Q: The target is a (2Fe-2S) ferredoxin domain-containing protein from Bacillota.
Target sequence: MSNRPFRISIRFCGGCNPRIDRRRIAAEMKDCLVKSGYVVIYNSLNADFIIYLSGCTANCARRYSGSSTPAAVIAANTLDAVVVAEEQLGMQAIKKVRDSIGKLEKPLSS
Starting binder sequence: MSFAEIMKNPESPEARAIFRDMLLDFLREKKGIDREEILAMSQDELEVHLSDYLEEQGLMDQNYDTEKAAKIFRRFVAEES

The predicted pose of the binder on its target:
Amino acid sequence: MSNRPFRISIRFCGGCNPRIDRRRIAAEMKDCLVKSGYVVIYNSLNADFIIYLSGCTANCARRYSGSSTPAAVIAANTLDAVVVAEEQLGMQAIKKVRDSIGKLEKPLSS
Amino acid sequence: MSFAEIMKNPESPEARAIFRDMLLDFLREKKGIDREEILAMSQDELEVHLSDYLEEQGLMDQNYDTEKAAKIFRRFVAEES
Repeated sequence: MSNRPFRISIRFCGGCNPRIDRRRIAAEMKDCLVKSGYVVIYNSLNADFIIYLSGCTANCARRYSGSSTPAAVIAANTLDAVVVAEEQLGMQAIKKVRDSIGKLEKPLSS
Repeated sequence: MSFAEIMKNPESPEARAIFRDMLLDFLREKKGIDREEILAMSQDELEVHLSDYLEEQGLMDQNYDTEKAAKIFRRFVAEES
């Protein structure tokens, strides 16, 4: 039986000139994800899903394009290159986490 | 000394003492976690507490890798004894 909770890493991109409030968005995502029973950590690759959080349009996530770890990429006011209002970035990223977990479990069991 | 300066020279006696003391105080005061609990704690659990610490300090956006930091911290706590 698997006893390890699903781990979500919020990984910040360094060296950007941020256009969004990354600290607030990260805190909101962490609070929601922890309340949902997920383990949340910062900046670690030791995770089952990574939310890349860049304050600008720089493609920090592309530097990890060889990684097979499921991910969501927040870059300025976008999620996975789709424009999203800043106030909704966190919730949309969380929706992607929940959808990704469902896909991993559903193909195996349904 | 900032987290960034600590991570430049994590093996230095000054960095070890500062990092150890700051995180130990946080864990004891905010979470009620003592040294023995830290040593028995899994790497995965310790990373969560370190992430909480970074958030408390407003430093999570400094791109500081909690996996590396947790390994360094556990080593320093173990070496103190």
Structures and binding effects alike are computed, each effect being judged from how a structure prediction model scored the interface; nothing here is measured. The first step combines two mutations in the binder, Glu55Lys and Asn63Ile. Glu55, on helix 4, forms a salt bridge with the target's Lys30 and also hydrogen-bonds to and lies against its Tyr42. Asn63, in the loop after that helix, only grazes Phe12, Gly14 and Asn43 of the target. What happens?

A: The pair is predicted to weaken binding by a large margin, so the starting design remains the working design. The model finds no placement it trusts, so the new contacts are unknown. A likely factor is charge: Lys55 would set a positive side chain near the target's positive Lys30. The share due to Asn63Ile can't be separated.

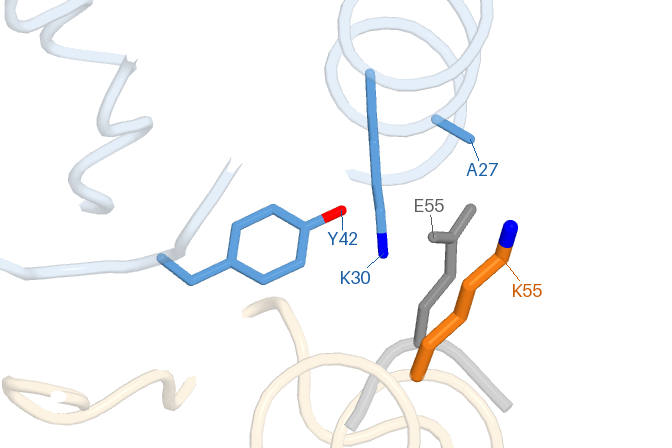
Glu55Lys near the target's Lys30 and Tyr42, with the old side chain in gray, the new one in orange and the target's residues in blue. Only one of the repeated predictions is pictured each time, with dashes for its possible hydrogen bonds; the discussion ignores those that don't recur across predictions.

Q: Next come Asp61Glu and Glu67Tyr. Asp61, in the binder's loop, lies against the target's Phe12 and Arg23 and forms a salt bridge with Arg23. Glu67, on helix 5, has only slight contact with the target's Ser44 and Asn46. How does the pair do?

A: The predicted binding is about level with the working design, which stays unchanged. Glu61 keeps its contacts and adds a salt bridge with the target's Arg22, while Tyr67 lies against Asn46. Elsewhere, the binder's Gln62 and Tyr64 gain contacts with Asn43, but Glu47 loses its hydrogen bond to Ser44 and Ser51 its packing against Tyr42. These gains and losses may roughly cancel.

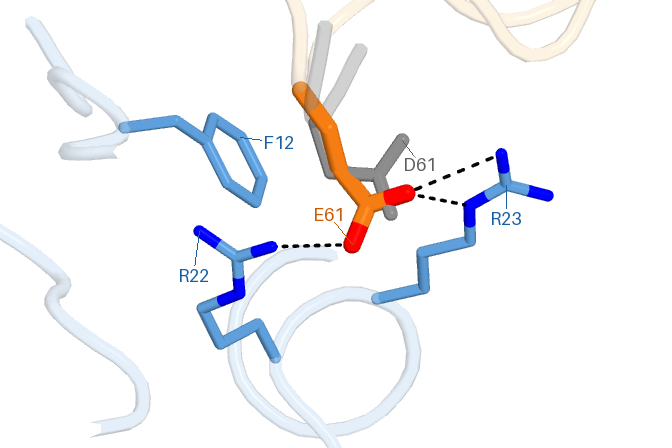
Asp61Glu beside Phe12, Arg22 and Arg23 of the target.

Q: Asp61Glu appears again, this time with Ser51Val. Ser51, on helix 4, rests against the target's Ile41 and Tyr42, and its side chain hydrogen-bonds to the backbone of Tyr42. Asp61 has the Phe12 and Arg23 contacts already described. What is the effect?

A: This pair underperforms the working design in silico, and neither mutation is kept. No reliable pose emerges. Valine is close to serine in size but can't form the hydrogen bond to Tyr42, which may be part of the cost, though the pairing leaves the blame unassigned.

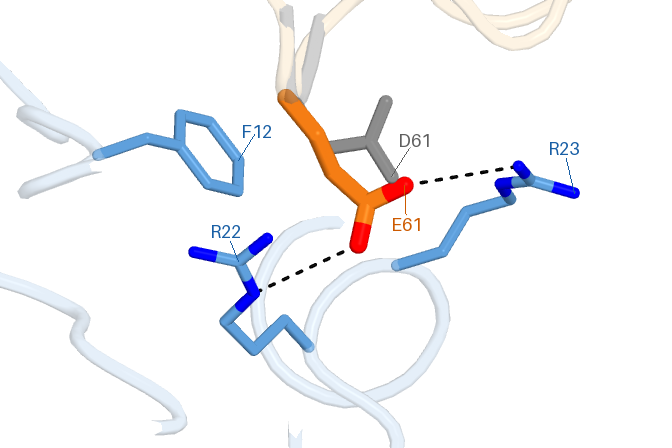
Asp61Glu, again shown with the target's Phe12, Arg22 and Arg23.

Q: What if Ser51 changes alone, as Ser51Lys? The serine's neighbours are still Ile41 and Tyr42 of the target.

A: The modelled interaction gets much weaker, and Ser51 stays. With no dependable pose, the new contacts can't be read. Lysine is far longer than serine and carries a charge, so it probably fits poorly where a small side chain sits against Ile41 and Tyr42.

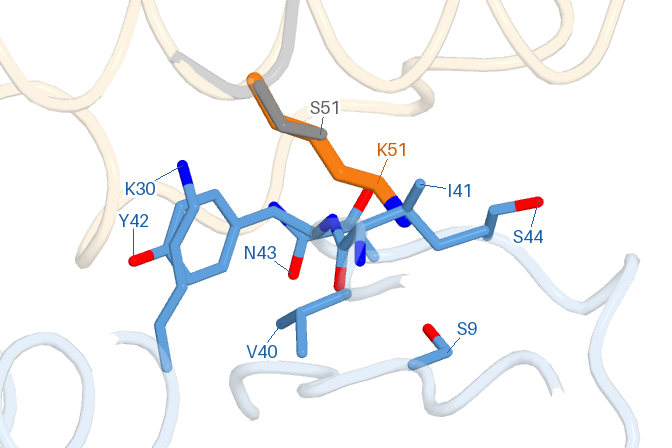
Ser51Lys laid onto the earlier design's pose, near the target's Ile41, Tyr42 and Lys30.

Q: Now a step with Ser51Ala and Glu55Asn, both on helix 4. Ser51 offers its hydrogen bond to the Tyr42 backbone, and Glu55 its salt bridge with the target's Lys30 and its contacts with Tyr42. How does this compare?

A: It is predicted to diminish binding strongly, and the working design stands. The interface isn't confidently placed. Alanine lacks serine's hydroxyl, and asparagine lacks glutamate's negative charge, so both the hydrogen bond and the salt bridge are probably lost. Which loss matters more is unclear.

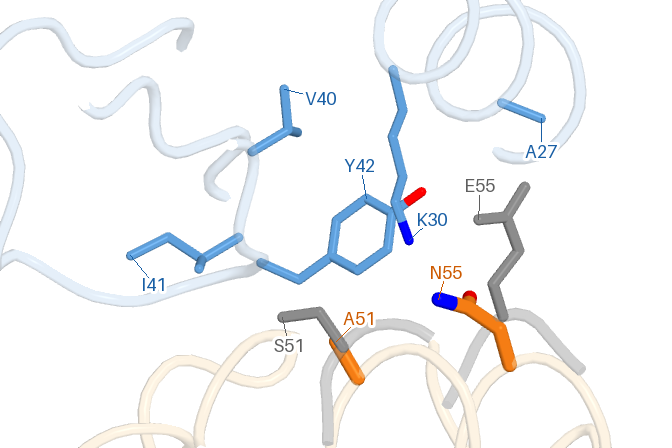
Ser51Ala and Glu55Asn laid onto the earlier design's pose, around the target's Lys30, Ile41 and Tyr42.

Q: Glu55Arg then tests position 55 alone, replacing the glutamate that pairs with Lys30 and touches Tyr42. What is the outcome?

A: A large predicted loss of binding, so Glu55 is retained. The model again gives no pose worth reading. Arginine reverses the charge, and repulsion from the target's Lys30 is the likely reason. With no second mutation present, the loss belongs to this substitution.

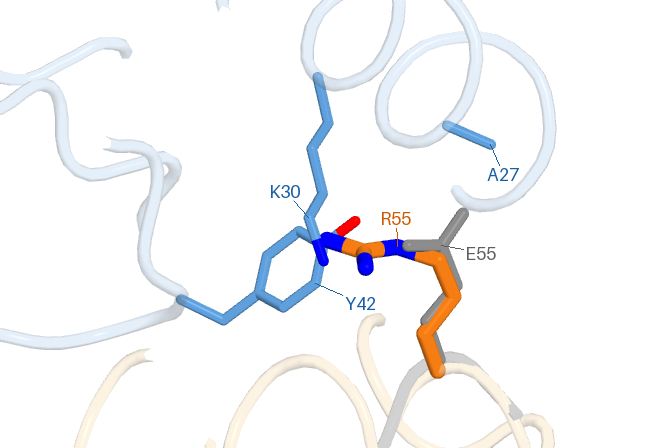
Glu55Arg laid onto the earlier design's pose, facing the target's Lys30 and Tyr42.

Q: The next step moves to the loop, with Met60Asp and Tyr64Trp. Met60 rests against the target's Phe12, Arg23 and Tyr42, and its backbone hydrogen-bonds to Asn43. Tyr64 also makes a backbone hydrogen bond to Asn43. What do the two mutations do?

A: Together they underperform badly in silico, and neither is carried forward. No settled pose is available. Asp60 would put a charged side chain where a greasy one meets the aromatic rings of Phe12 and Tyr42, a plausible cause. The effect of Trp64 remains hidden behind it.

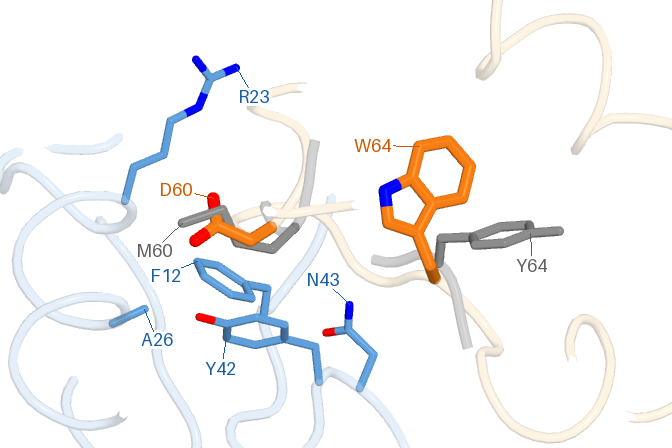
Met60Asp and Tyr64Trp laid onto the earlier design's pose, near the target's Phe12, Arg23, Tyr42 and Asn43.

Q: Consider Met60Ala with Glu67Val. Met60 has the same neighbours as before, and Glu67 still has only slight contact with Ser44 and Asn46. How does the prediction come out?

A: The modelled interaction is much weaker, and the working design is unchanged. The contacts can't be trusted here either. Alanine is nonpolar but much smaller than methionine, so it would probably cover less of Phe12 and Tyr42. Glu67Val may contribute as well.

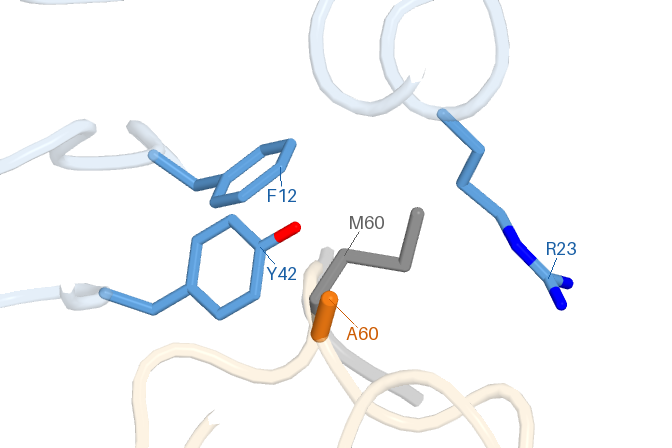
Met60Ala near Phe12, Arg23 and Tyr42 of the target.

Q: Asp52Arg comes next, alone. Asp52, on helix 4, forms a salt bridge with the target's Lys30. What does reversing its charge do?

A: It is predicted to strengthen binding, and Arg52 becomes part of the working design. The salt bridge is gone, and Arg52 now sits near the like-charged Lys30, which should count against it. Its side chain does hydrogen-bond to the backbone of the target's Val40, which may help offset that. The contacts only partly explain the gain.

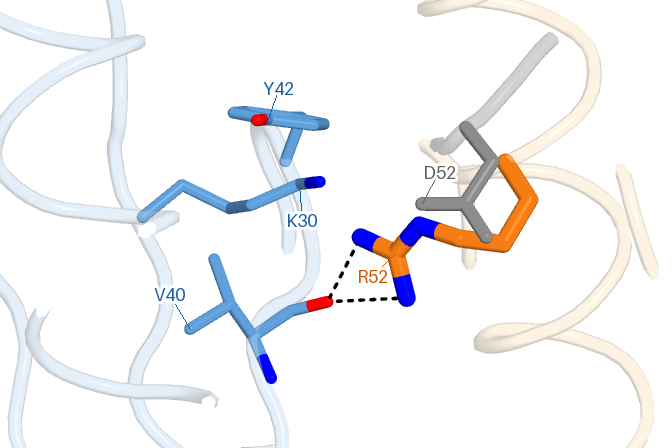
Asp52Arg with the target's Lys30, Val40 and Tyr42.

Q: The following step pairs Glu47Val with Met60Ile. Glu47, on helix 4, has a salt bridge with the target's Arg7 and hydrogen bonds to Ser44 and Asn46. Met60 currently lies against Phe12 and Tyr42, with its backbone bonded to Asn43. Where does this lead?

A: The pair outperforms the working design in silico, and both mutations are kept. Val47 gives up the polar contacts and rests against the target's Ile41, while Ile60 retains all of Met60's. The binder's Asp61 and Gln62 gain backbone hydrogen bonds to Arg22 and Asn43, and Tyr64 now lies against Asn43. Arg52 loses its bond to Val40. Nonpolar contact between Val47 and Ile41 may help, but the gain belongs to the pair.

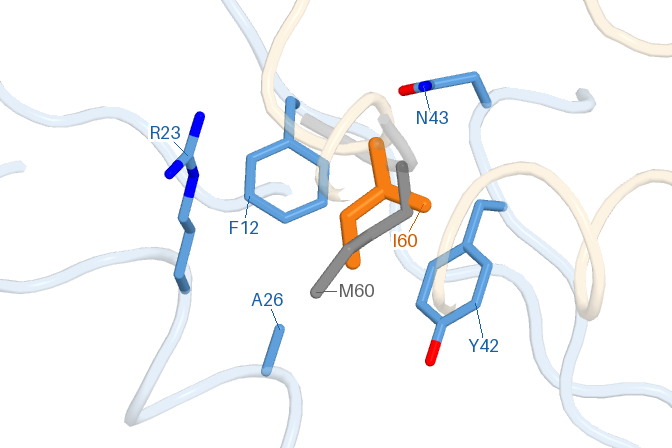
Met60Ile alongside the target's Phe12, Arg23, Tyr42 and Asn43.

Q: Next are Asp44Tyr and Val47Ile, both on helix 4. Asp44 engages the target's Arg7 through a salt bridge, packing and a backbone hydrogen bond, and also hydrogen-bonds to Asn46. Val47 rests against Ile41. What follows?

A: Binding is predicted to fall sharply, and both original residues stay. Tyr44 still lies against Arg7 but loses the salt bridge and both hydrogen bonds. Ile47 keeps its contact with Ile41. At Thr66, a side-chain bond to the Asn43 backbone replaces a backbone-to-backbone one. Losing the negative charge beside Arg7 is a likely factor, though Val47Ile isn't cleared.

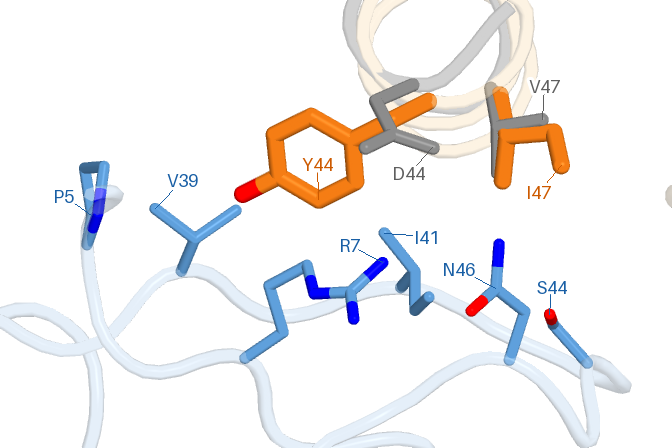
Asp44Tyr and Val47Ile near the target's Arg7, Ile41, Ser44 and Asn46.

Q: Ala17Glu and Leu23Met both fall on helix 2, where neither original residue has a steady contact with the target. Does the prediction move?

A: Yes, this pair is predicted to boost binding, and both mutations enter the working design. Glu17 and Met23 make no steady target contact either, so the contacts don't explain the gain. Nor can it be assigned to one of them.

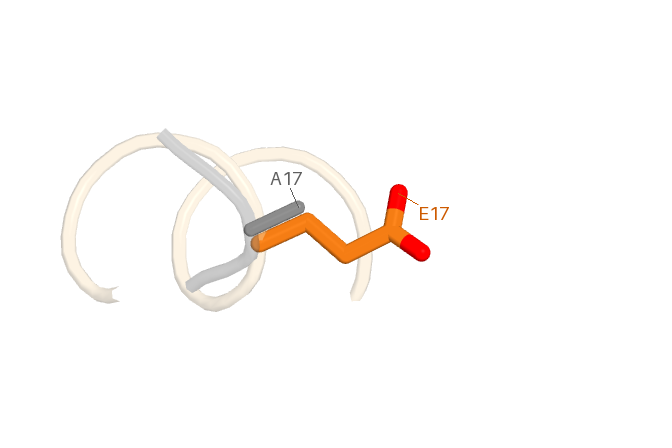
Ala17Glu on the binder, with no target residue close enough to be drawn.

Q: Now Tyr64His and Glu67Gln. In the working design, Tyr64 lies against the target's Asn43, and Glu67 both hydrogen-bonds to and lies against Ser44. What changes?

A: The modelled interaction becomes far weaker, and neither mutation is adopted. Gln67 preserves the Ser44 contacts, whereas His64 has only slight contact with Arg11 and Asn43. Gln62 loses its backbone bond to Asn43, although Asp44 gains a salt bridge with Arg7. Histidine's smaller ring may cover Asn43 less well, but the pair doesn't prove it.

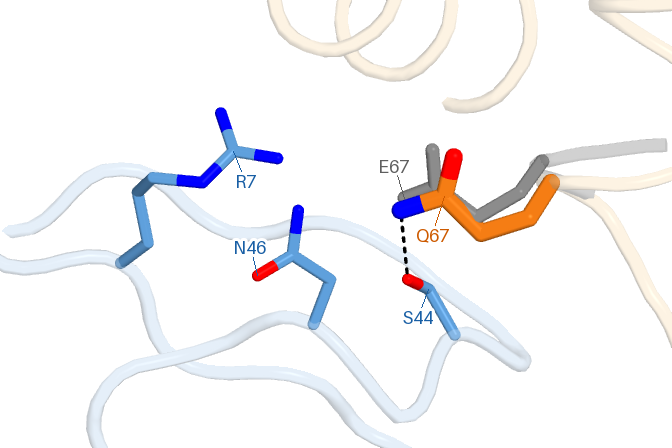
Glu67Gln near the target's Arg7, Ser44 and Asn46.

Q: Glu67Leu tests position 67 alone, where the glutamate contacts Ser44. What is its effect?

A: It is predicted to weaken binding greatly, and Glu67 remains. The pose is too uncertain to give new contacts. Leucine can't hydrogen-bond through its side chain, so Ser44 probably loses its polar partner.

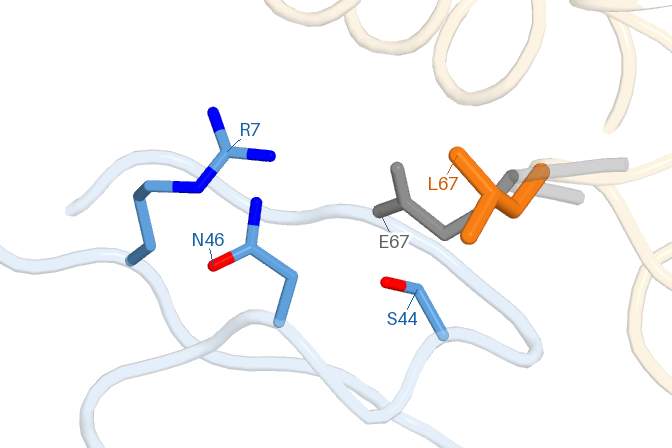
Glu67Leu laid onto the earlier design's pose, by the target's Arg7, Ser44 and Asn46.

Q: Position 51 returns with Ser51Ile on its own. The serine still touches Ile41 and Tyr42 and bonds to the Tyr42 backbone. How does isoleucine fare?

A: It falls far short of the working design in predicted binding, so serine stays. No firm pose is offered. Isoleucine is bulkier and has no hydroxyl to replace the bond to Tyr42, so nonpolar character alone seems not to be enough beside Ile41.

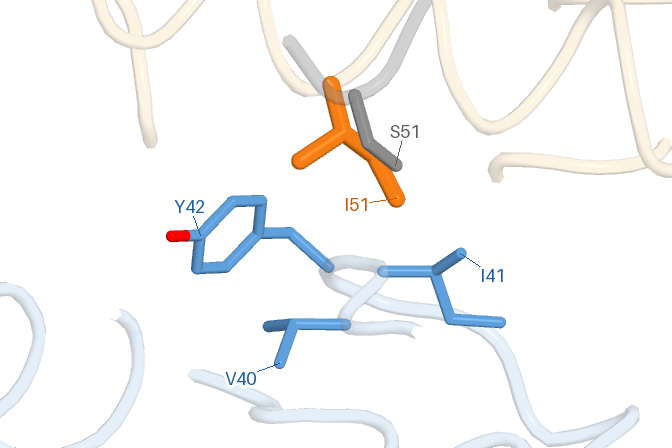
Ser51Ile laid onto the earlier design's pose, with Val40, Ile41 and Tyr42 of the target.

Q: Then Ile60Phe is combined with Glu67Val. Ile60 rests against Phe12 and Tyr42 and makes a backbone bond to Asn43, while Glu67 contacts Ser44. What is the result?

A: A large predicted drop in binding, and the working design holds. The new arrangement isn't resolved. Phe60 may be too bulky for this spot, and Val67 can't hydrogen-bond to Ser44 through its side chain. Either could be responsible.

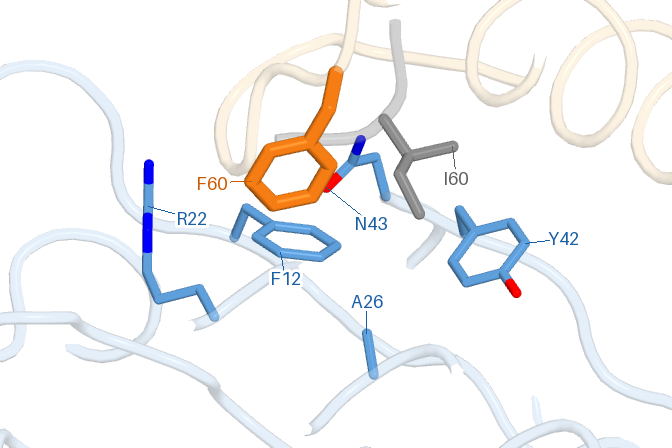
Ile60Phe laid onto the earlier design's pose, near Phe12, Arg22, Tyr42 and Asn43 of the target.

Q: Tyr64Asp changes just one loop residue, the tyrosine lying against the target's Asn43. What does the model say?

A: It is predicted to diminish binding, and Tyr64 is kept. Asp64 only skims Arg11 and Asn43. Asn63 gains a backbone bond to Asn43, but Asp61 and Gln62 lose theirs to Arg22 and Asn43, and Arg52 again sits near Lys30. The smaller aspartate, lacking an aromatic ring, probably covers Asn43 less well.

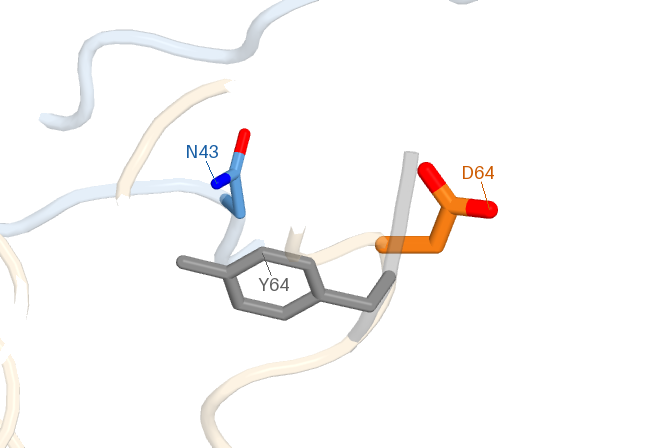
Tyr64Asp beside the target's Asn43.

Q: Asp44Trp and Gln62Tyr are tried together. Asp44 lies against the target's Arg7, makes a backbone bond to it and hydrogen-bonds to Asn46. Gln62, in the loop, makes a backbone bond to Asn43. How do they perform?

A: They underperform heavily in silico, and neither is retained. The binder shifts on the target. Trp44 still lies against Arg7 but loses its hydrogen bonds, while Tyr62 keeps its backbone bond. Asp61 loses packing against Arg23, Glu67 against Ser44, and Thr66 its backbone bond with Asn43. Tryptophan's bulk and lack of charge may be to blame, but Tyr62 could also contribute.

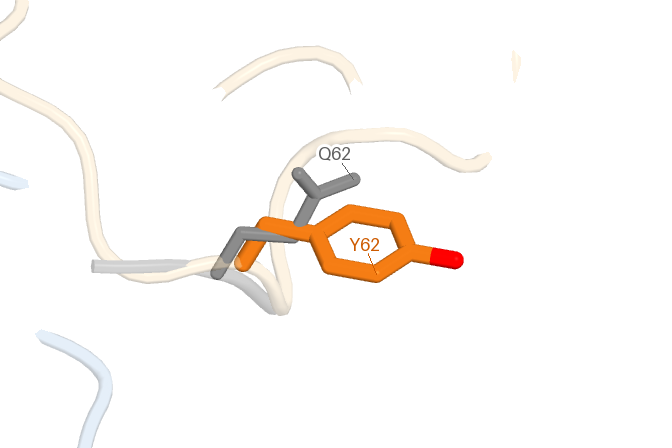
Gln62Tyr on the binder, with no target residue close enough to be drawn.

Q: Which design is best overall?

A: The working design as it now stands, carrying Ala17Glu, Leu23Met, Glu47Val, Asp52Arg and Met60Ile. It is predicted to bind far better than the starting design, with a confidently modelled interface.
Final binder sequence: MSFAEIMKNPESPEAREIFRDMMLDFLREKKGIDREEILAMSQDELVVHLSRYLEEQGLIDQNYDTEKAAKIFRRFVAEES

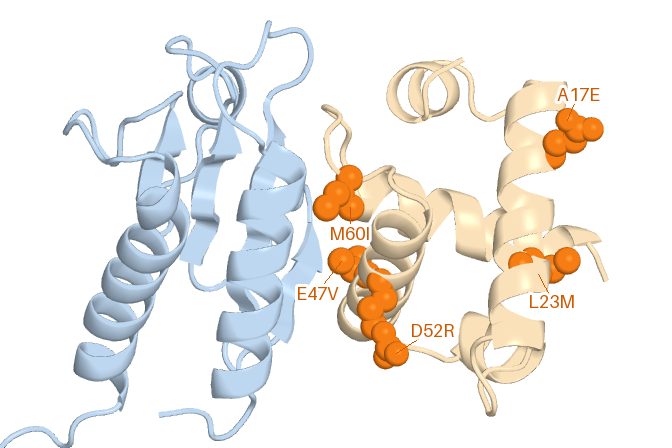
The whole final complex, with the target in pale blue, the binder in pale orange and the side chains that differ from the start as orange spheres.

Q: What, then, does this target want from a binder?

A: The predictions favor a helix 4 that meets the target's strands with a few exact side chains. Position 51 calls for a small residue with a hydroxyl: serine bonds to the Tyr42 backbone, and lysine and isoleucine each fail alone, while valine and alanine fail in pairs. Position 55 calls for a negative charge facing Lys30. Arginine there is clearly harmful, and lysine and asparagine also sit in losing pairs.

Position 44 appears to want aspartate beside Arg7 and Asn46, since both aromatic replacements lose, though always with a partner mutation. At position 47, valine against Ile41 belongs to a winning pair, so a nonpolar residue looks acceptable there. Opposite charges aren't a universal rule: Asp52Arg helps despite Lys30 nearby.

In the loop, position 60 seems to suit a mid-sized nonpolar side chain against Phe12 and Tyr42. Isoleucine is in a winning pair, while aspartate, alanine and phenylalanine are all in losing ones. Tyr64 is best kept: aspartate hurts alone, and histidine and tryptophan appear in losing pairs. Asp61 serves Arg22 and Arg23, and glutamate there gives mixed results, always in company.

On helix 5, position 67 favors a side chain that can hydrogen-bond near Ser44. Leucine is harmful alone and valine is suspect, while tyrosine was tolerated in an earlier pair. Gly58 and Thr66 also make contacts but were never varied, so their importance is untested. The helix 2 changes are a reminder that some predicted gains have no visible cause at the interface.